# A nanobody on the helical face of a Clostridium helix-turn-helix protein

The surface covered by the nanobody is largely helical, with a patch of aromatic and aliphatic side chains bordered by polar and charged ones. It belongs to a helix-turn-helix conjugative transposon-like domain-containing protein from Clostridium, and the sequence used may be a single domain. All structures and effects on binding described here are computed, and none has been measured.

Target sequence: MLKSAKQELQRVVELAKKGDEKAKENIMLRFKPFVKLYVQAVSPVTRHENDLIKVGMLAVLNAIQSYDINKNNFVEYVEGLIKNSFKHAMEK

Starting nanobody (VHH): DVQLVESGGGLVQPGGSLRLSCAASESIGFLSFMAWYRQGPGEQRELVAVISFYGTTVYADSVKGRFTISRDNAKNMVYLLMSNLRPEDTAVYYCNRDGKTPWGQGTQVTVSS

Numbering is sequential along each chain and follows no antibody scheme. At the start, binder Phe33, Leu47 and Val58 cover the patch around target Phe34, Leu37, Tyr38 and Ala41. Binder Phe30 and Leu31, in the CDR1 loop, gather near target Val75, while the CDR2 loop hydrogen-bonds to target Asn73, Glu79 and Lys83. Each candidate is made from, and compared with, the best design so far, called the incumbent.

## The hydrophobic patch and its borders

Candidate 1 combines F33D in CDR1 with Y54W in CDR2 and ranks lower. In the incumbent, Phe33 rests on target Phe34 and Leu37, while Tyr54 lies against target Asn73, Val75 and Glu76 and hydrogen-bonds to Asn73. The variant cannot be placed reliably. A carboxylate may be costly to bury on the patch, or tryptophan may fit the tyrosine's site poorly, but the effects cannot be separated.

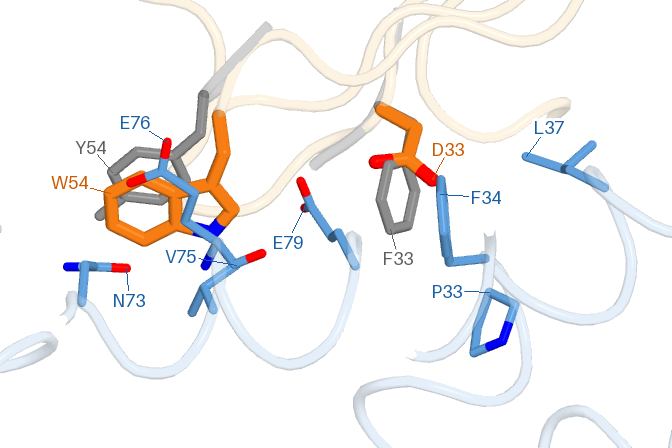
F33D and Y54W are laid onto the earlier pose, with old side chains in gray, new ones in orange, and target residues including Phe34, Leu37, Asn73 and Glu76 in blue. Throughout, dashed lines are the polar contacts of just the one model drawn; the description keeps to bonds found in a majority of the models.

Candidate 2, V58I in CDR2, is predicted to boost binding and becomes the incumbent. Valine touches target Tyr38 and Ala41, whereas isoleucine keeps only Tyr38. Elsewhere, binder Val50 gains contact with target Leu37, and binder Phe30 loses target Leu2. The extra carbon may help the binder settle differently on the hydrophobic patch while preserving a branched, nonpolar side chain.

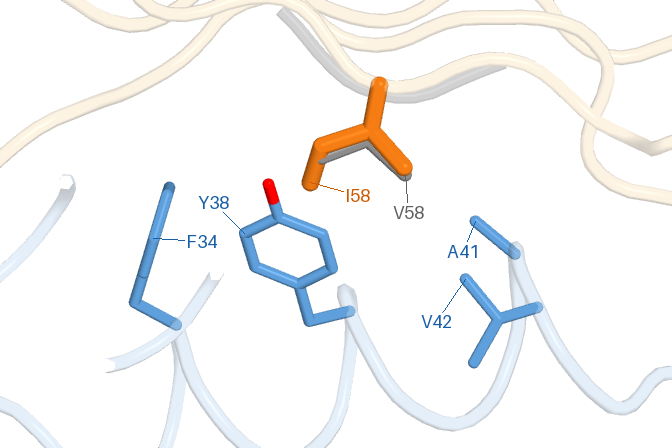
V58I is shown beside target Phe34, Tyr38, Ala41 and Val42.

With L31Q in CDR1, candidate 3, predicted affinity falls sharply. The incumbent's Leu31 sits against target Phe31 and Val75, and the glutamine variant has no dependable placement. Putting an amide beside these nonpolar groups plausibly sacrifices packing that nothing else in this background makes up for.

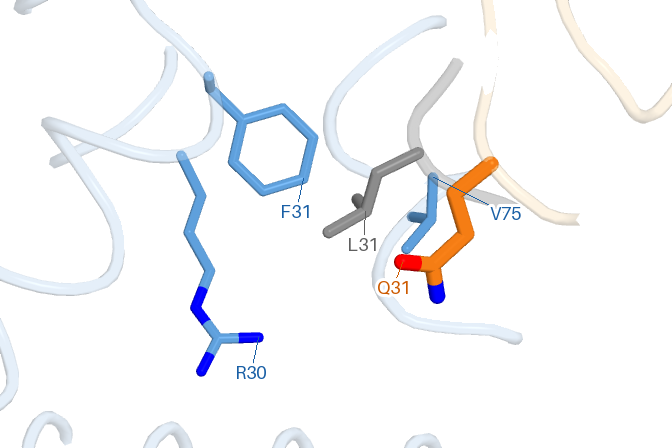
L31Q is overlaid on the earlier pose near target Arg30, Phe31 and Val75.

Candidate 4 pairs L31Q with F33W and ranks higher, so both substitutions are carried forward. Gln31 gives up target Phe31, stays against Val75 and hydrogen-bonds to Arg30. Trp33 keeps target Phe34 and Leu37 and extends to Pro33, and binder Ile58 now reaches Leu37 too. Only F33W separates this candidate from the previous one, so tryptophan accounts for the reversal, perhaps because its broader ring steadies a pose in which glutamine finds a partner. Whether glutamine is any better than leucine alongside Trp33 is untested.

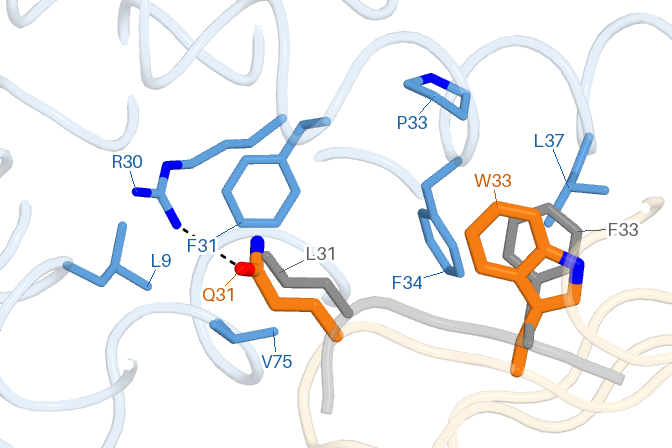
L31Q and F33W appear with target residues including Arg30, Pro33, Phe34, Leu37 and Val75.

## CDR1 and CDR2 around the patch

Candidate 5 carries F30V in CDR1 and S52T in CDR2, and it is predicted to diminish binding greatly. Phe30 spans target Ala5, Lys6, Leu9 and Val75, while Ser52 hydrogen-bonds to target Glu79. No trustworthy complex emerges for the variant. Valine may be too short to replace the ring, and threonine's added methyl may crowd the hydrogen bond; either could be responsible.

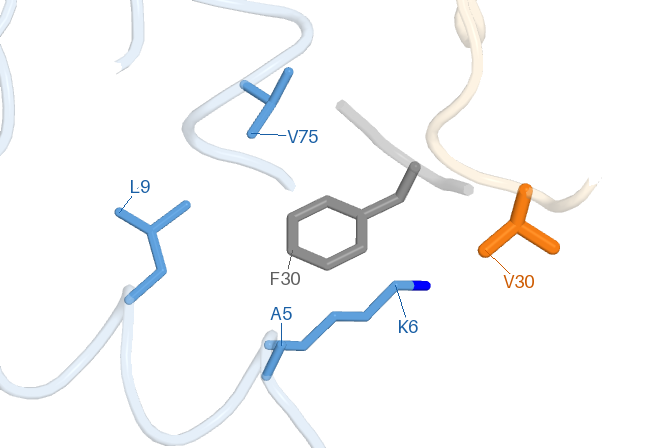
F30V is superimposed on the earlier pose beside target Ala5, Lys6, Leu9 and Val75.

T56S in CDR2, candidate 6, ranks far lower. Thr56 hydrogen-bonds to target Glu79 and nestles against both that residue and target Phe34. Serine retains a hydroxyl, yet the variant's position on the target is uncertain. The missing methyl probably matters, either by filling space beside the aromatic ring or by holding the hydroxyl toward the carboxylate.

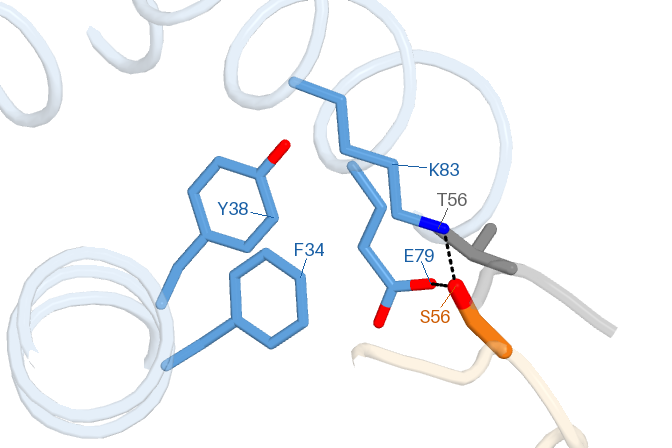
T56S is shown with target Phe34, Tyr38, Glu79 and Lys83.

Predicted affinity rises with candidate 7, M34D in CDR1, which becomes the incumbent. Neither methionine nor aspartate at this binder position touches the target consistently, so the contacts do not explain the gain. An indirect effect on neighbouring Trp33 is conceivable. This position usually faces the core of a nanobody, so a charge here warrants caution about folding.

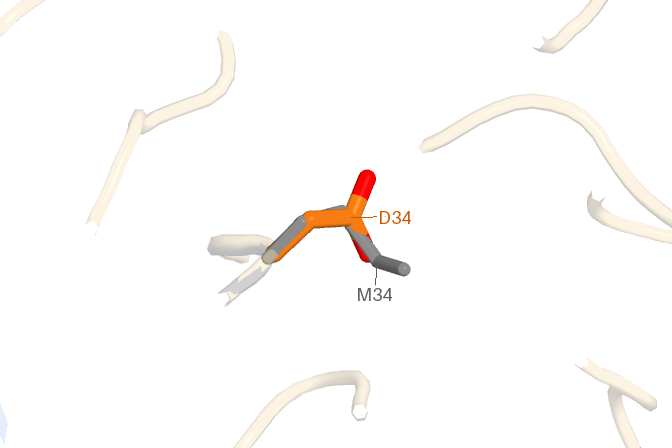
M34D is shown with no target residue near enough to be drawn.

Candidate 8 introduces F30E, and predicted affinity falls steeply. In the incumbent, Phe30 lies on target Ala5, Lys6 and Val75; with glutamate, the binder has no well-defined pose. Although a lysine is nearby, the site seems to reward nonpolar coverage more than an opposite charge, as might be expected between an alanine and a valine.

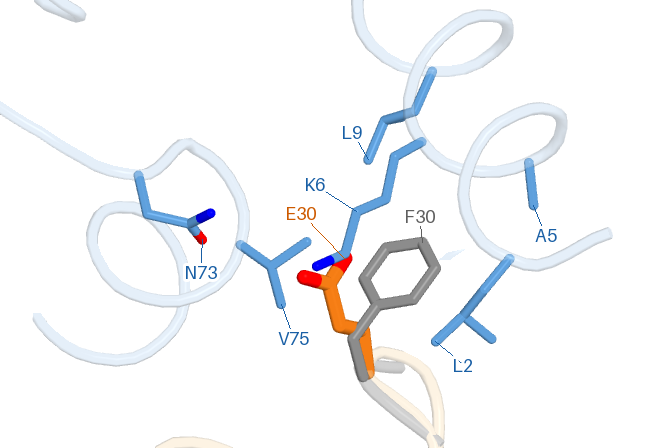
F30E is laid onto the earlier pose among target residues including Ala5, Lys6, Leu9 and Val75.

Together, F30Q and I58M place candidate 9 far below the incumbent. They replace the ring on target Ala5, Lys6 and Val75 and the isoleucine that now meets target Phe34, Leu37 and Tyr38. The new contacts cannot be assigned with confidence. Glutamine is polar and methionine is flexible and unbranched, so either might loosen the packing.

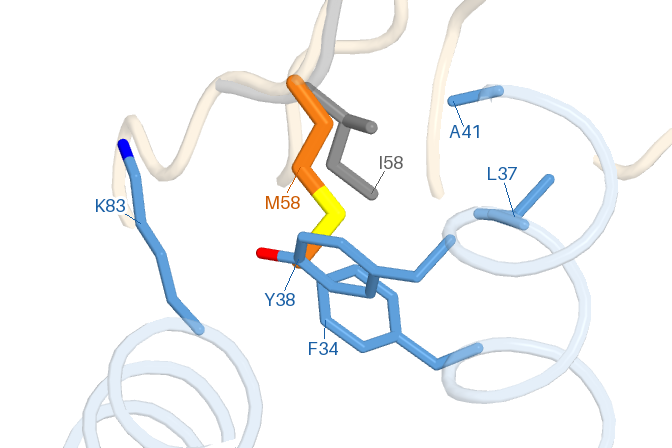
I58M is overlaid on the earlier pose near target Phe34, Leu37, Tyr38, Ala41 and Lys83.

Candidate 10, I58P, is expected to diminish binding severely. The isoleucine that fits against target Phe34, Leu37 and Tyr38 is gone, and no convincing arrangement replaces it. Proline reaches less far, lacks a backbone amide hydrogen and restricts the chain, so it may disturb both the packing and the shape of CDR2.

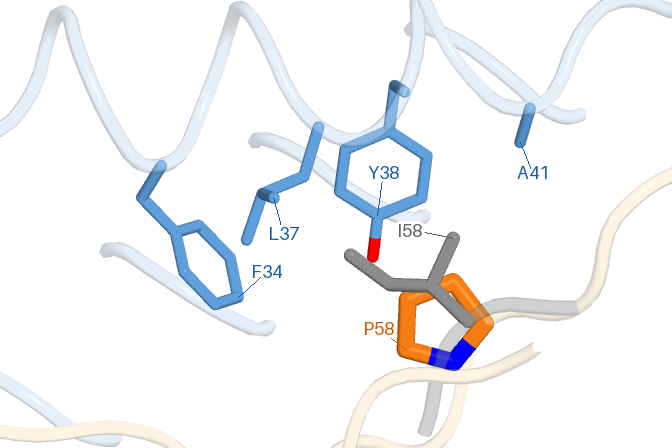
I58P is superimposed on the earlier pose beside target Phe34, Leu37, Tyr38 and Ala41.

## The polar rim and the adjoining patch

Candidate 11 makes two CDR2 substitutions, Y54F and T57I, and ranks much lower. Phenylalanine lacks the hydroxyl of Tyr54, a residue that hydrogen-bonds to target Asn73. Thr57 bonds to target Lys83 through its backbone, which isoleucine could in principle also do. Chemistry therefore casts more suspicion on Y54F, but the variant is not reliably docked, and this pair alone cannot settle the matter.

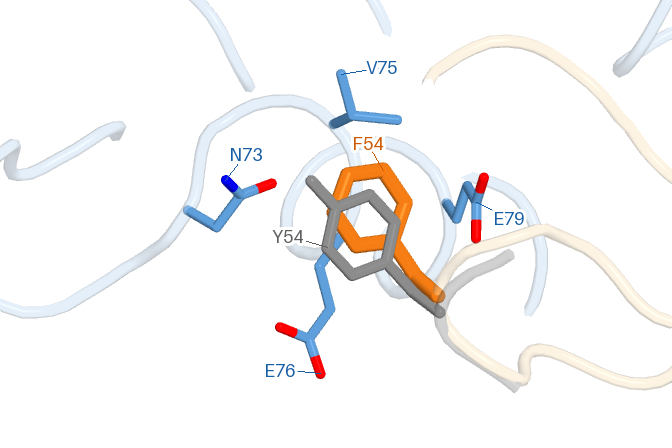
Y54F is laid onto the earlier pose with target Asn73, Val75, Glu76 and Glu79.

For candidate 12, S52V, the fall in predicted affinity is large. Serine donates a hydrogen bond to target Glu79, which the valine side chain cannot do, and the modelled complex becomes uncertain. A branched hydrocarbon here probably both crowds the carboxylate and deprives it of a partner.

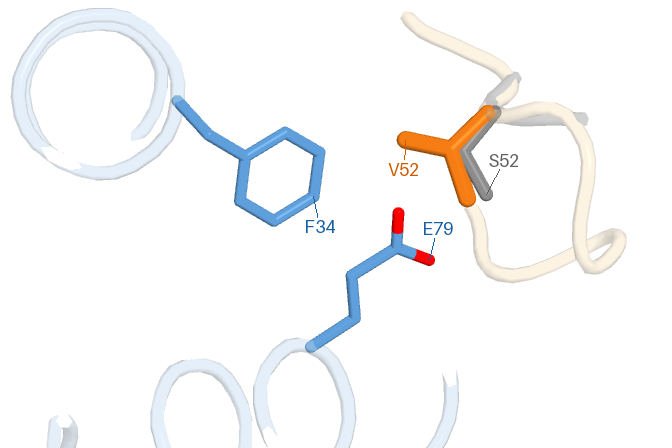
S52V is overlaid on the earlier pose next to target Phe34 and Glu79.

Candidate 13, Y54T, ranks far lower. Threonine stays against target Glu76 and forms a hydrogen bond to Glu79, but it loses the tyrosine's contacts with Asn73 and Val75. Binder Gln31 picks up Val75, while Trp33 loses target Pro33 and Phe34 and Ile58 loses target Leu37. The shorter side chain appears to let the binder shift away from the hydrophobic patch, a cost that the new hydrogen bond does not repay.

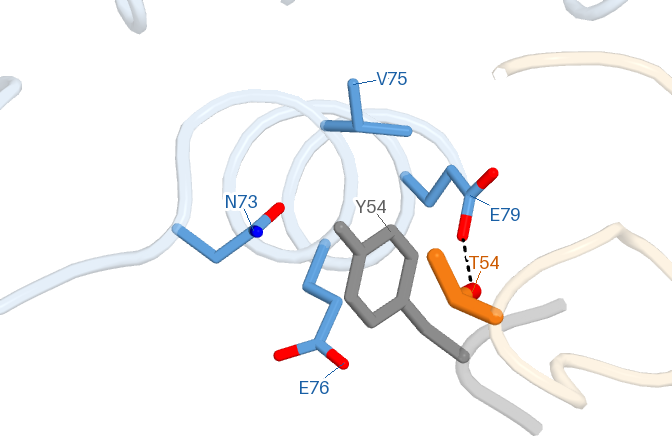
Y54T is shown beside target Asn73, Val75, Glu76 and Glu79.

W33V with I58M, candidate 14, is predicted to diminish binding by a wide margin. In the incumbent, Trp33 and Ile58 share target Phe34 and Leu37, with the former also reaching Pro33 and the latter Tyr38. The variant finds no clear position. Shrinking the indole to valine probably uncovers much of the patch, although methionine may contribute to the loss.

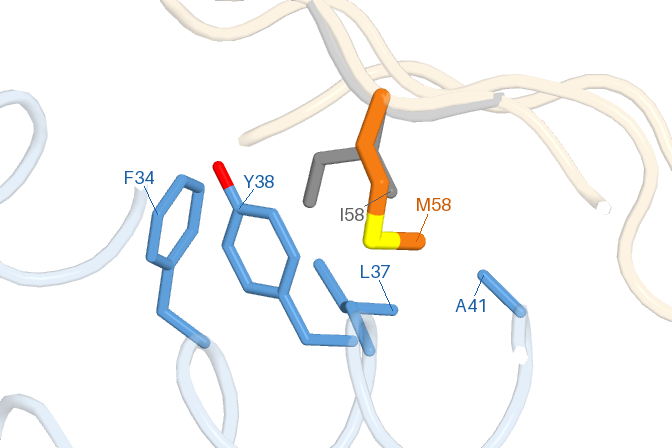
I58M is superimposed on the earlier pose near target Phe34, Leu37, Tyr38 and Ala41.

Candidate 15, T57I alone, leaves predicted affinity essentially unchanged, and the incumbent stays. The backbone hydrogen bond to target Lys83 gives way to a glancing contact, suggesting that this interaction contributes little. The result also points to Y54F as the likely source of the loss in candidate 11.

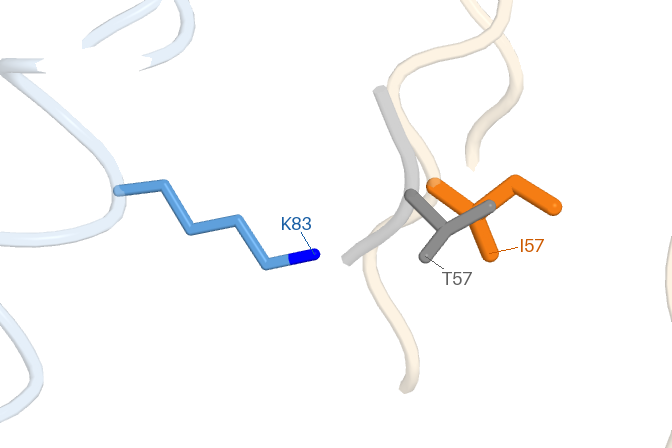
T57I is shown next to target Lys83.

With Y54N, candidate 16 ranks far below the incumbent. Asparagine can form hydrogen bonds, but it lacks the ring that lies along target Asn73, Val75 and Glu76, and the pose is left in doubt. Taken with the other variants here, this suggests that the site favors tyrosine's particular combination of a flat ring and a distal hydroxyl.

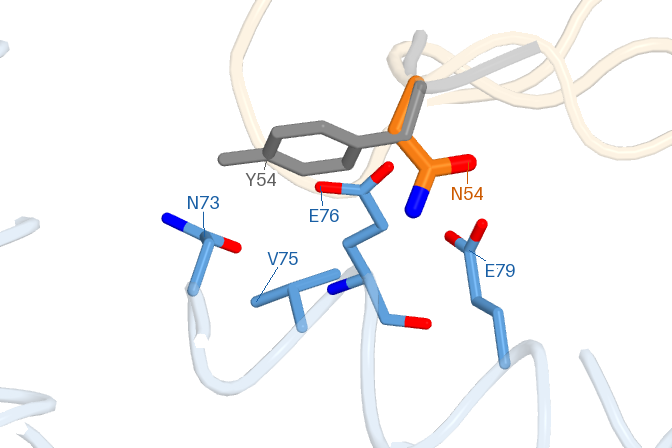
Y54N is laid onto the earlier pose beside target Asn73, Val75, Glu76 and Glu79.

Predicted affinity falls sharply for candidate 17, S52T. Threonine could in principle preserve the serine's hydrogen bond to target Glu79, yet no reliable complex results. Since valine fares similarly, the position probably lacks room for a branch next to the backbone. S52T is thus sufficient to explain the loss in candidate 5, leaving the effect of F30V unknown.

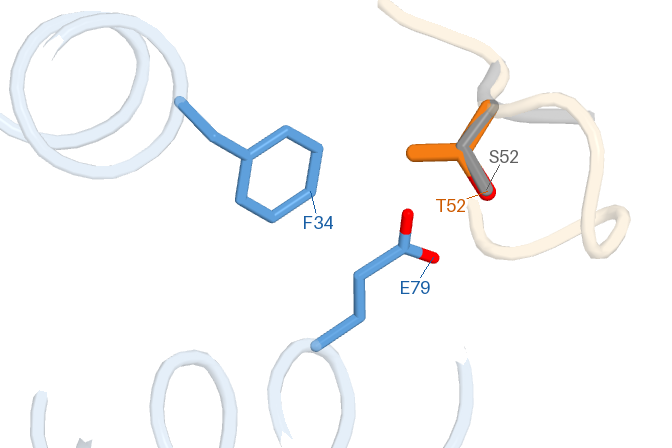
S52T is overlaid on the earlier pose with target Phe34 and Glu79.

## The interface as a whole

The best design is candidate 7, which carries L31Q, F33W, M34D and V58I. It ranks far higher than the starting nanobody, and its interface is predicted with moderate confidence.

Final sequence: DVQLVESGGGLVQPGGSLRLSCAASESIGFQSWDAWYRQGPGEQRELVAVISFYGTTIYADSVKGRFTISRDNAKNMVYLLMSNLRPEDTAVYYCNRDGKTPWGQGTQVTVSS

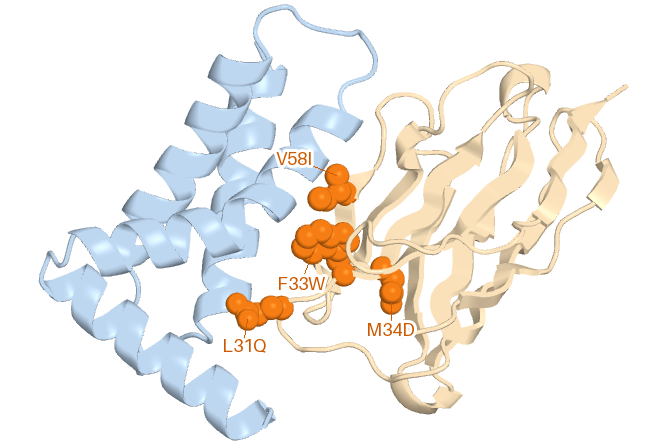
The whole final complex is shown with the target in pale blue, the binder in pale orange and the side chains that differ from the start as orange spheres.

The predictions favor broad nonpolar coverage of target Pro33, Phe34, Leu37 and Tyr38, supplied by tryptophan at binder position 33 and isoleucine at 58. Binder Leu47 and Val50 also meet Leu37, and framework Asp61 hydrogen-bonds to the backbone of target Ala41 and Ser43, although these binder positions are never varied. At position 30, phenylalanine is favored against target Ala5, Lys6 and Val75. Binder Gln31 and Asp34 are retained without a steady place in the final interface, so they offer less general guidance.

Along the polar rim, the predictions favor closely fitted hydroxyl side chains: a small serine at 52 and a threonine at 56 for target Glu79, and a tyrosine at 54 that reaches target Asn73 while covering Val75 and Glu76. Position 57 tolerates isoleucine. The changes they most clearly argue against are a negative charge at 30, glutamine at 31 without Trp33, branching at 52, a short side chain at 54, loss of the methyl at 56 and proline at 58.